# Replacements in a minibinder against a GIY-YIG nuclease family protein

The surface this binder covered was a patch of loops, a short stretch of strand and neighbouring helices, with charged side chains surrounding a proline and an alanine. It belongs to a GIY-YIG nuclease family protein from the PVC group of bacteria.

Target sequence: MGIRIGRWTFQGPYTSPDSLEDRPGVYAVLDSAASQYSLLDCGESATVKTRLEAHDRADCWARTARGRVVYAALYTPNLRAPDRREIEREIREQYSPPCGDR

Starting minibinder, 82 residues: NDPKEEEKITKLMREELKKFIKENNIKLTPKQFDDALSALMDIFRAYSPTKYFEDEKDLLFKLMNDPEFRKELLEKVKEILQ

The predicted pose of the binder on its target:
């Protein structure tokens, strides 16, 4: 089962990066509050689990979240990095998450 | 489509990239390292074209000792630093 973000269904959400796989993909960081999710951040990585375990924007997530920070991933084993960046760009354009560069 | 096999080869690529940047006296931020790992994976794909290659570990080690492959990887890493 998963969570819909843009036109993709991400796996998750999970309360810890430990539940993610260390595979190429697009990750989403979400605020779980009041029985709803809102997007805090989105990015792409060659190794999603490792990227989320030690992320330079984790302070932004913690500071901005009203509820619990949770994680989701869209694994893309057949896409190259530019294609993953396009997915990230589309999601960031649609949701304007408060954390991360734009 | 085997997530466990993908994680295994990804771990090996990460280890080889760490050796490579150390050998070349390169320091990368975590984000730059992630981008470099993506570059290694993308270049490697051209040499491991199919699901028919049974031992990607042997191919990876061979390519990491190949001067032309190392040159291409170094060029990508330098682009990431700039």
């Amino acid at each position: 089962m998963g969570i819909r973000i843009g036109r993709w269904t991400f796996q998750g959400p999970y309360t810890s990066p430990d539940s993610l796989e260390d595979r190429p993909g697009v990750y989403a960081v979400l605020d779980s509050a009041a029985s709803q999710y809102s997007l805090l951040d989105c990015g792409e990585s060659a190794t999603v689990k490792t990227r989320l375990e030690a992320h330079d924007r984790a302070d932004c997530w913690a500071r901005t979240a009203r509820g619990r920070v949770v994680y989701a991933a869209l694994y893309t084993p057949n896409l190259r990095a530019p294609d993953r960046r396009e997915i990230e760009r589309e999601i960031r354009e649609q949701y304007s998450p408060p954390c991360g560069d734009r | 489509n085997d997530p466990k096999e993908e994680e295994k080869i990804t771990k090996l690529m990460r280890e080889e990239l760490k050796k490579f940047i150390k050998e070349n006296n390169i320091k990368l931020t975590p984000k730059q390292f992630d981008d470099a790992l993506s570059a290694l994976m993308d270049i490697f794909r051209a040499y491991s074209p199919t699901k028919y290659f049974e031992d990607e570990k042997d191919l990876l080690f061979k390519l990491m000792n190949d001067p032309e492959f190392r040159k291409e990887l170094l060029e990508k890493v330098k682009e990431i630093l700039q």

The binder's first helix lay along the target loop from E21 to P24. Its second helix crossed target E44, S45 and A46 and reached R80, R84 and R85. All structures and binding effects here were computed rather than measured, so they may be mistaken.

## E6→V + R45→A

Our model estimated that E6→V + R45→A diminished binding. In helix 1, E6 had rested against target R23, P24 and P77 and formed a salt bridge with R23; valine only grazed R23 and P24. In helix 2, alanine gave up R45's packing against target N78. Binder E7 also lost its hydrogen bond to the target's D22 backbone. The missing salt bridge was a plausible cause, though neither replacement was tested alone.

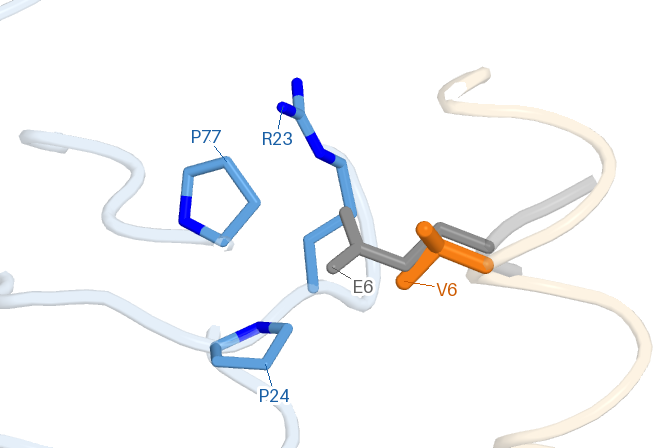
E6→V beside target R23, P24 and P77, with the old side chain gray, the new one orange and target residues blue. Dashes in these pictures mark polar contacts in a single prediction; the discussion ignores those that don't recur across predictions.

## R14→L + D34→Y

The predicted grip of the R14→L + D34→Y variant loosened sharply. R14 in helix 1 had formed a salt bridge with target D22, while D34 in helix 2 had hydrogen-bonded to target S45 and the A46 backbone. The variant could not be placed reliably, perhaps because tyrosine was too large for that polar site.

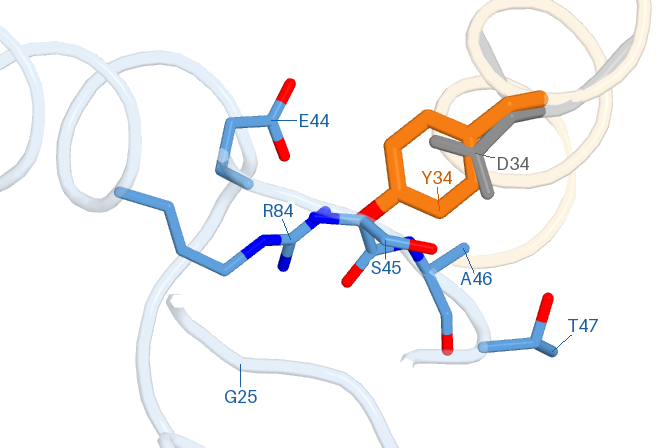
D34→Y overlaid on the earlier pose, near target E44, S45 and A46.

## D35→H + L37→F

With D35→H + L37→F, both in helix 2, modelled engagement with the target faded badly. D35 had paired with target R85, and L37 had sat against target A46. No dependable arrangement emerged to show whether the lost charge or the bulkier ring mattered more.

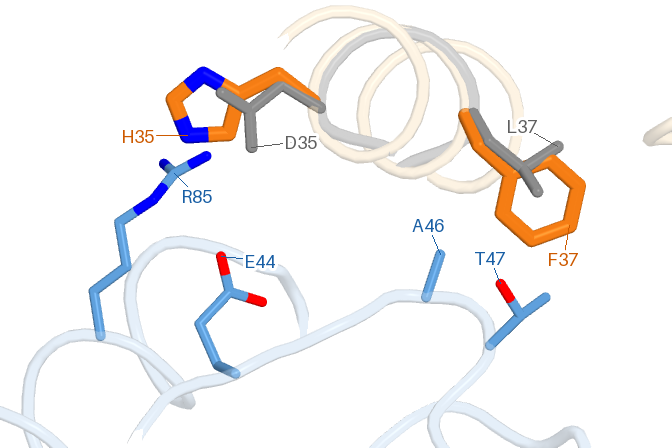
D35→H + L37→F overlaid on the earlier pose, with target E44, A46, T47 and R85.

## R14→Q + R45→T

The model estimated that R14→Q + R45→T boosted binding. Glutamine surrendered the salt bridge to target D22 and just brushed target T50. Threonine lost the packing on target N78 but removed a positive charge from beside target R80. Relief of that repulsion may have outweighed the lost contacts, although the two effects were not separated. Both replacements entered the parent sequence, the best design so far and the basis for the next variant.

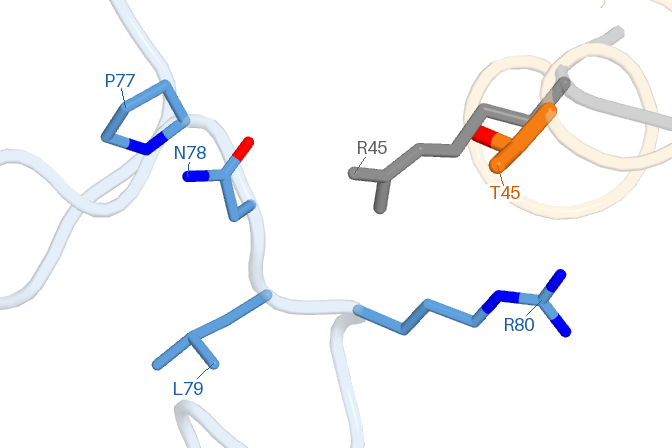
R45→T beside target P77, N78, L79 and R80.

## E7→V

The computed grip of the E7→V variant tightened. This helix 1 glutamate had touched target E21 and R23 and hydrogen-bonded to the D22 backbone, but its negative charge sat close to that of E21. Valine kept only the packing against R23, suggesting that removing the repulsion was worth more than the hydrogen bond. V7 was carried forward.

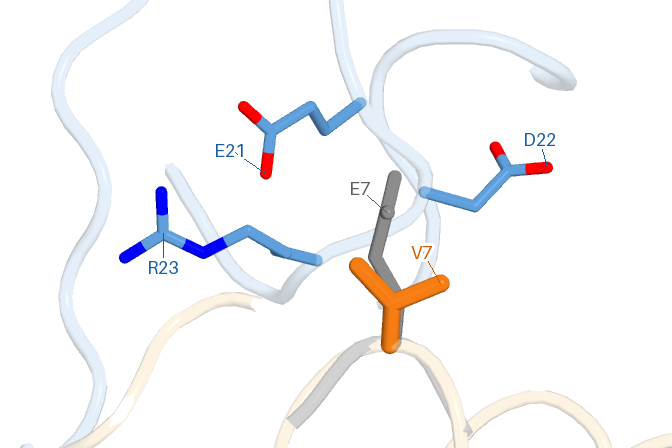
E7→V against target E21, D22 and R23.

## L37→K

The L37→K variant's engagement was predicted to fade steeply. Lysine exchanged leucine's contact with target A46 for packing and a hydrogen bond with target T47, while binder Q14 lost the contact it made with T47 in the parent sequence. A new polar bond apparently could not replace nonpolar cover over the alanine.

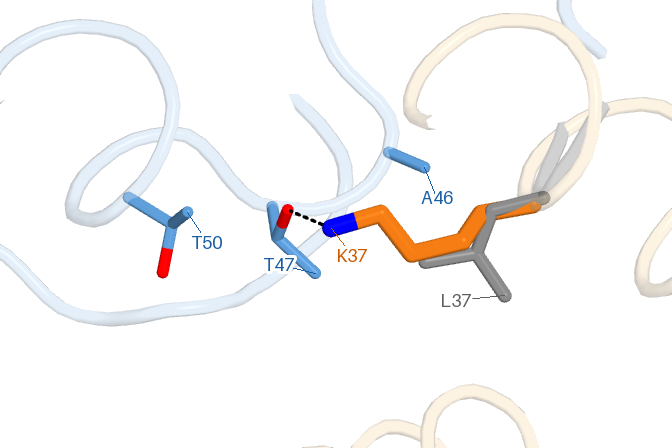
L37→K near target A46, T47 and T50.

## L37→A

By the model's estimate, L37→A greatly diminished binding, and no reliable complex emerged. Alanine is nonpolar too, but its lone methyl group probably could not reach target A46 as leucine had.

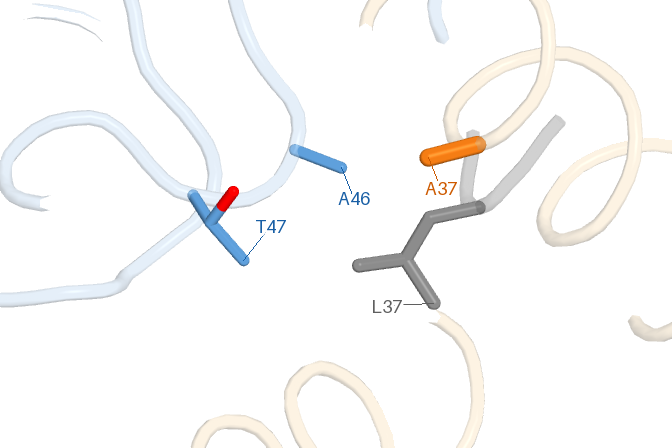
L37→A beside target A46 and T47.

## D34→G

The modelled grip loosened drastically with D34→G, leaving the binder's placement uncertain. Glycine has no side chain to make aspartate's hydrogen bonds to target S45 and the A46 backbone, and it also tends to destabilize helices. Either cost could have exceeded any benefit from removing a negative charge near target E44.

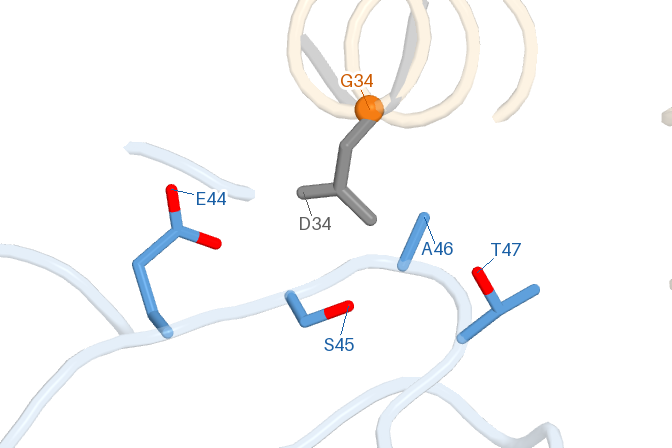
D34→G overlaid on the earlier pose, with target E44, S45, A46 and T47.

## E6→T + T10→A

Predicted engagement fell away severely for E6→T + T10→A, and the new contacts could not be assigned with confidence. Threonine lacked the charge that E6 had offered target R23. One helical turn along, alanine shortened a side chain that had lightly touched target D22, P24, A46 and T47. Either change might have been responsible.

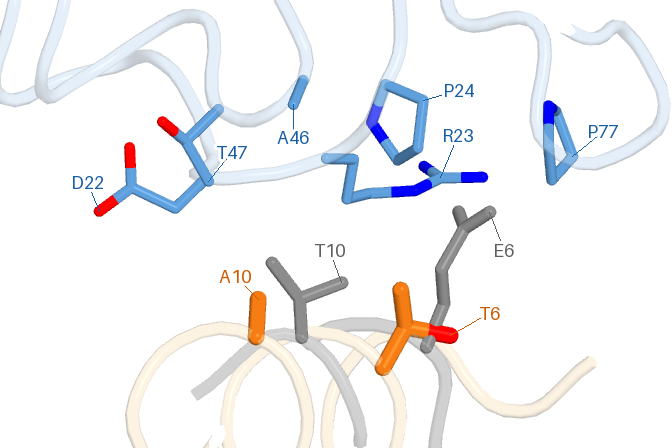
E6→T + T10→A among target D22, R23, P24, A46, T47 and P77.

## N1→D + P3→A

Our model estimated that N1→D + P3→A left binding about the same. At the binder's N-terminus, aspartate let go of target P77, and alanine only skimmed target E21 and R23 where proline had leaned on R23. Binder D35 also lost its salt bridge to target R85. These contacts seemed to contribute little, and the parent sequence stayed unchanged.

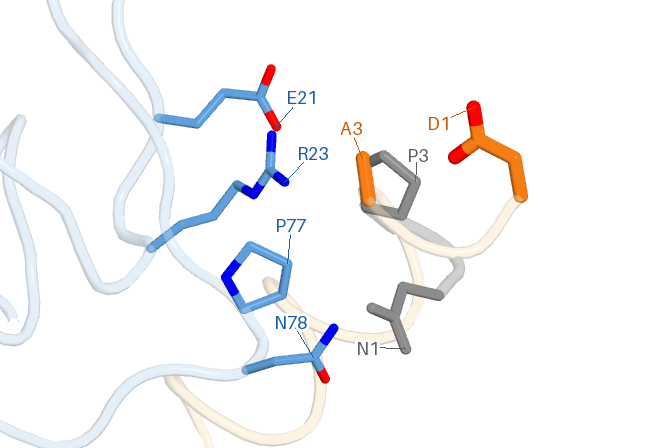
N1→D + P3→A near target E21, R23, P77 and N78.

## E6→D + L37→M

The E6→D + L37→M variant's grip was predicted to loosen greatly. Aspartate kept the salt bridge with target R23 but, being one carbon shorter, lost the packing on R23, P24 and P77. Methionine made only glancing contact with target A46 and T47, and binder D42 lost a hydrogen bond to the target's A81 backbone. Preserving charge and hydrophobicity was apparently insufficient when both shapes changed.

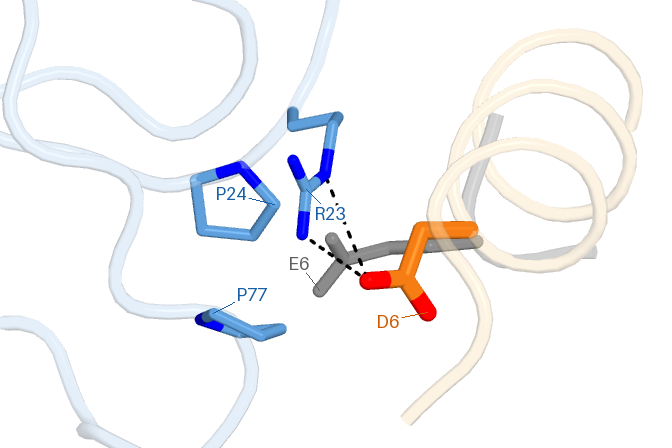
E6→D beside target R23, P24 and P77.

## K31→Y

Computed engagement remained roughly steady with K31→Y. In helix 2, tyrosine retained lysine's contact with target R51, added packing against D56, and hydrogen-bonded to target H55 and D56, including the latter's backbone. Binder D34 also no longer sat close to target E44. The contacts did not explain why no gain followed, and K31 was retained.

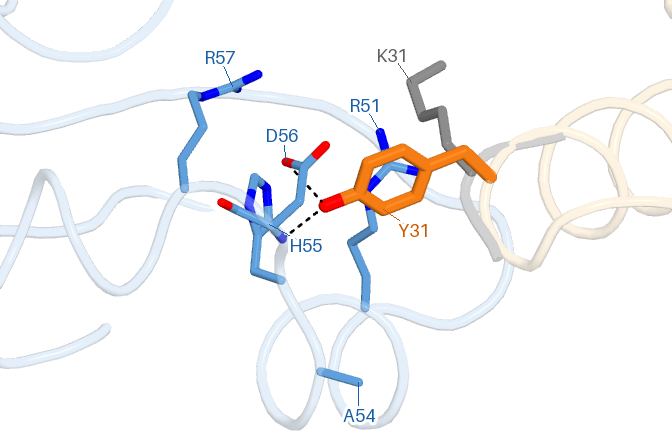
K31→Y with target R51, H55 and D56.

## V7→W

The model estimated that V7→W cut binding heavily. Tryptophan reached target E21 as well as R23, but binder P3 lost its packing on R23, and binder E6 lost its packing on R23 and P24. The large ring probably crowded its neighbours away from the target loop.

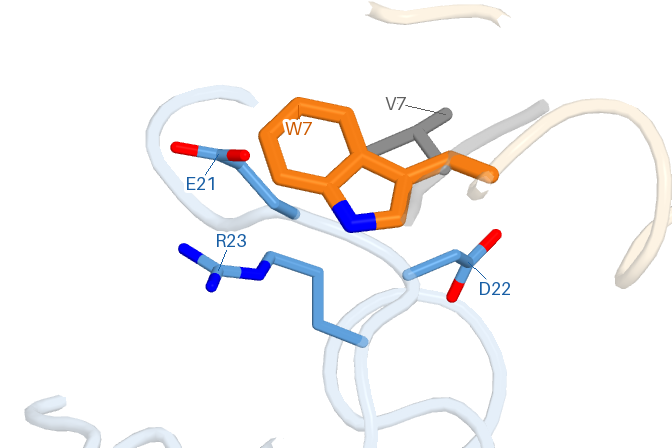
V7→W against target E21, D22 and R23.

## E6→A + Q14→R

The expected grip of the E6→A + Q14→R variant became far looser. Alanine made no lasting target contact, and binder M41 came away from target P24. Arginine traded glutamine's packing on target T47 for the original salt bridge to D22. That bridge seemingly could not offset the other losses.

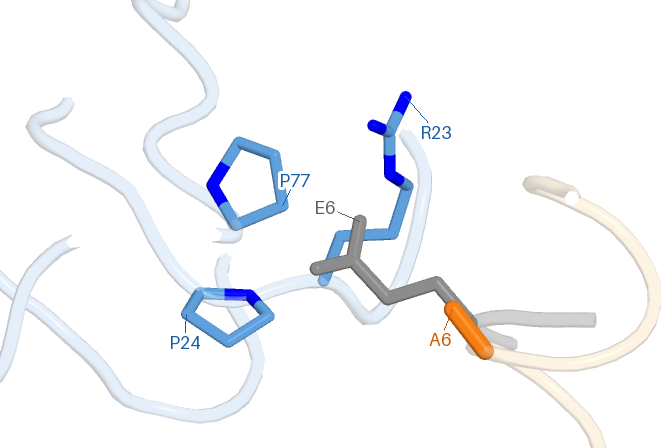
E6→A beside target R23, P24 and P77.

## L37→A + S38→T

With L37→A + S38→T, modelled engagement faded sharply and no trustworthy placement was found. L37 had covered target A46, and its helix 2 neighbour S38 had hydrogen-bonded to target R84. Since L37→A alone had already been very costly, this said little about threonine.

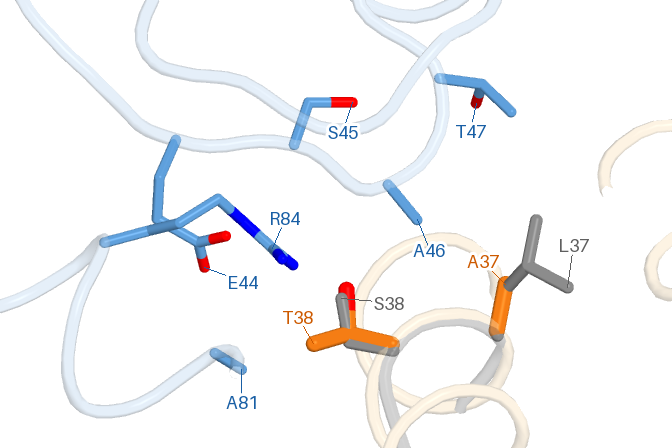
L37→A + S38→T overlaid on the earlier pose, near target S45, A46, T47 and R84.

## T10→V

Our model estimated that T10→V boosted binding. Valine made the same light contacts as threonine with target D22, P24, A46 and T47, while binder D35 lost its salt bridge to target R85, so the contacts did not explain the gain. Swapping a hydroxyl for a methyl at similar size may have suited the nonpolar P24 and A46. V10 was kept.

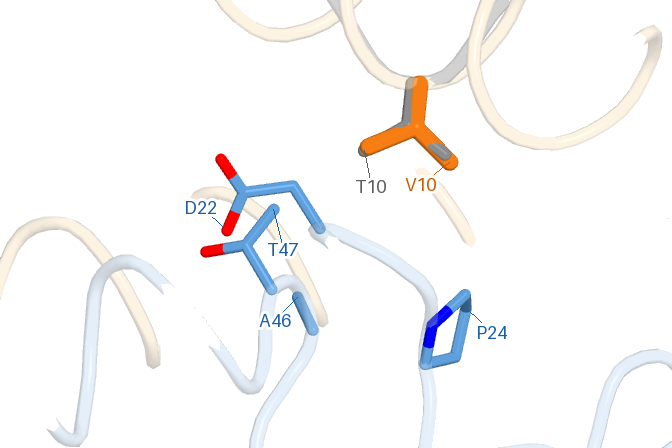
T10→V among target D22, P24, A46 and T47.

## E7→V + T10→V + R14→Q + R45→T together

The best design carried these four replacements and was predicted to bind far better than the start, with a confidently modelled interface.

Final sequence: NDPKEEVKIVKLMQEELKKFIKENNIKLTPKQFDDALSALMDIFTAYSPTKYFEDEKDLLFKLMNDPEFRKELLEKVKEILQ

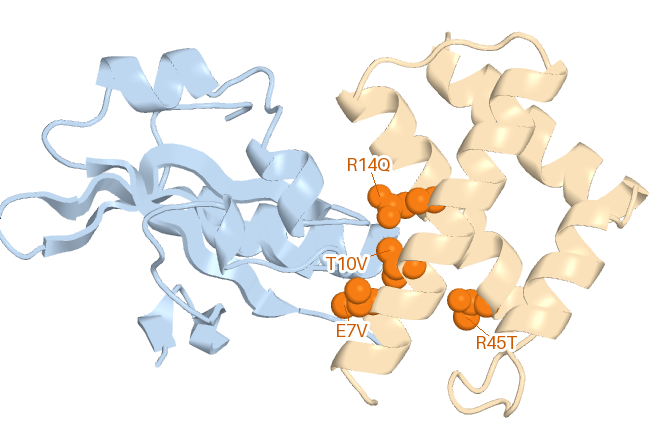
The final complex, with the target pale blue, the binder pale orange and side chains that differ from the start as orange spheres.

## What this target wants from a binder

On helix 1, the predictions favored glutamate at position 6, long enough to lie against target R23, P24 and P77 while pairing with R23. Every variant that replaced it fared worse, although each carried a second replacement. Compact, nonpolar valine was preferred at positions 7 and 10.

On helix 2, they favored aspartate at 34 for hydrogen bonds to target S45 and A46, and leucine at 37 to cover A46. Binder S38, M41 and D42 also met the target, at R84, P24/A46 and R80 respectively, but were never varied alone. Neutral Q14 and T45 were preferred as a pair over arginines, while binder positions 1, 3 and 31 tolerated the changes tried.

The predictions argued against an acid or a bulky ring at binder position 7, glycine at 34, and a charged or very small side chain at 37. Overall, they favored well-fitting side chains and fewer like-charge encounters over simply adding contacts.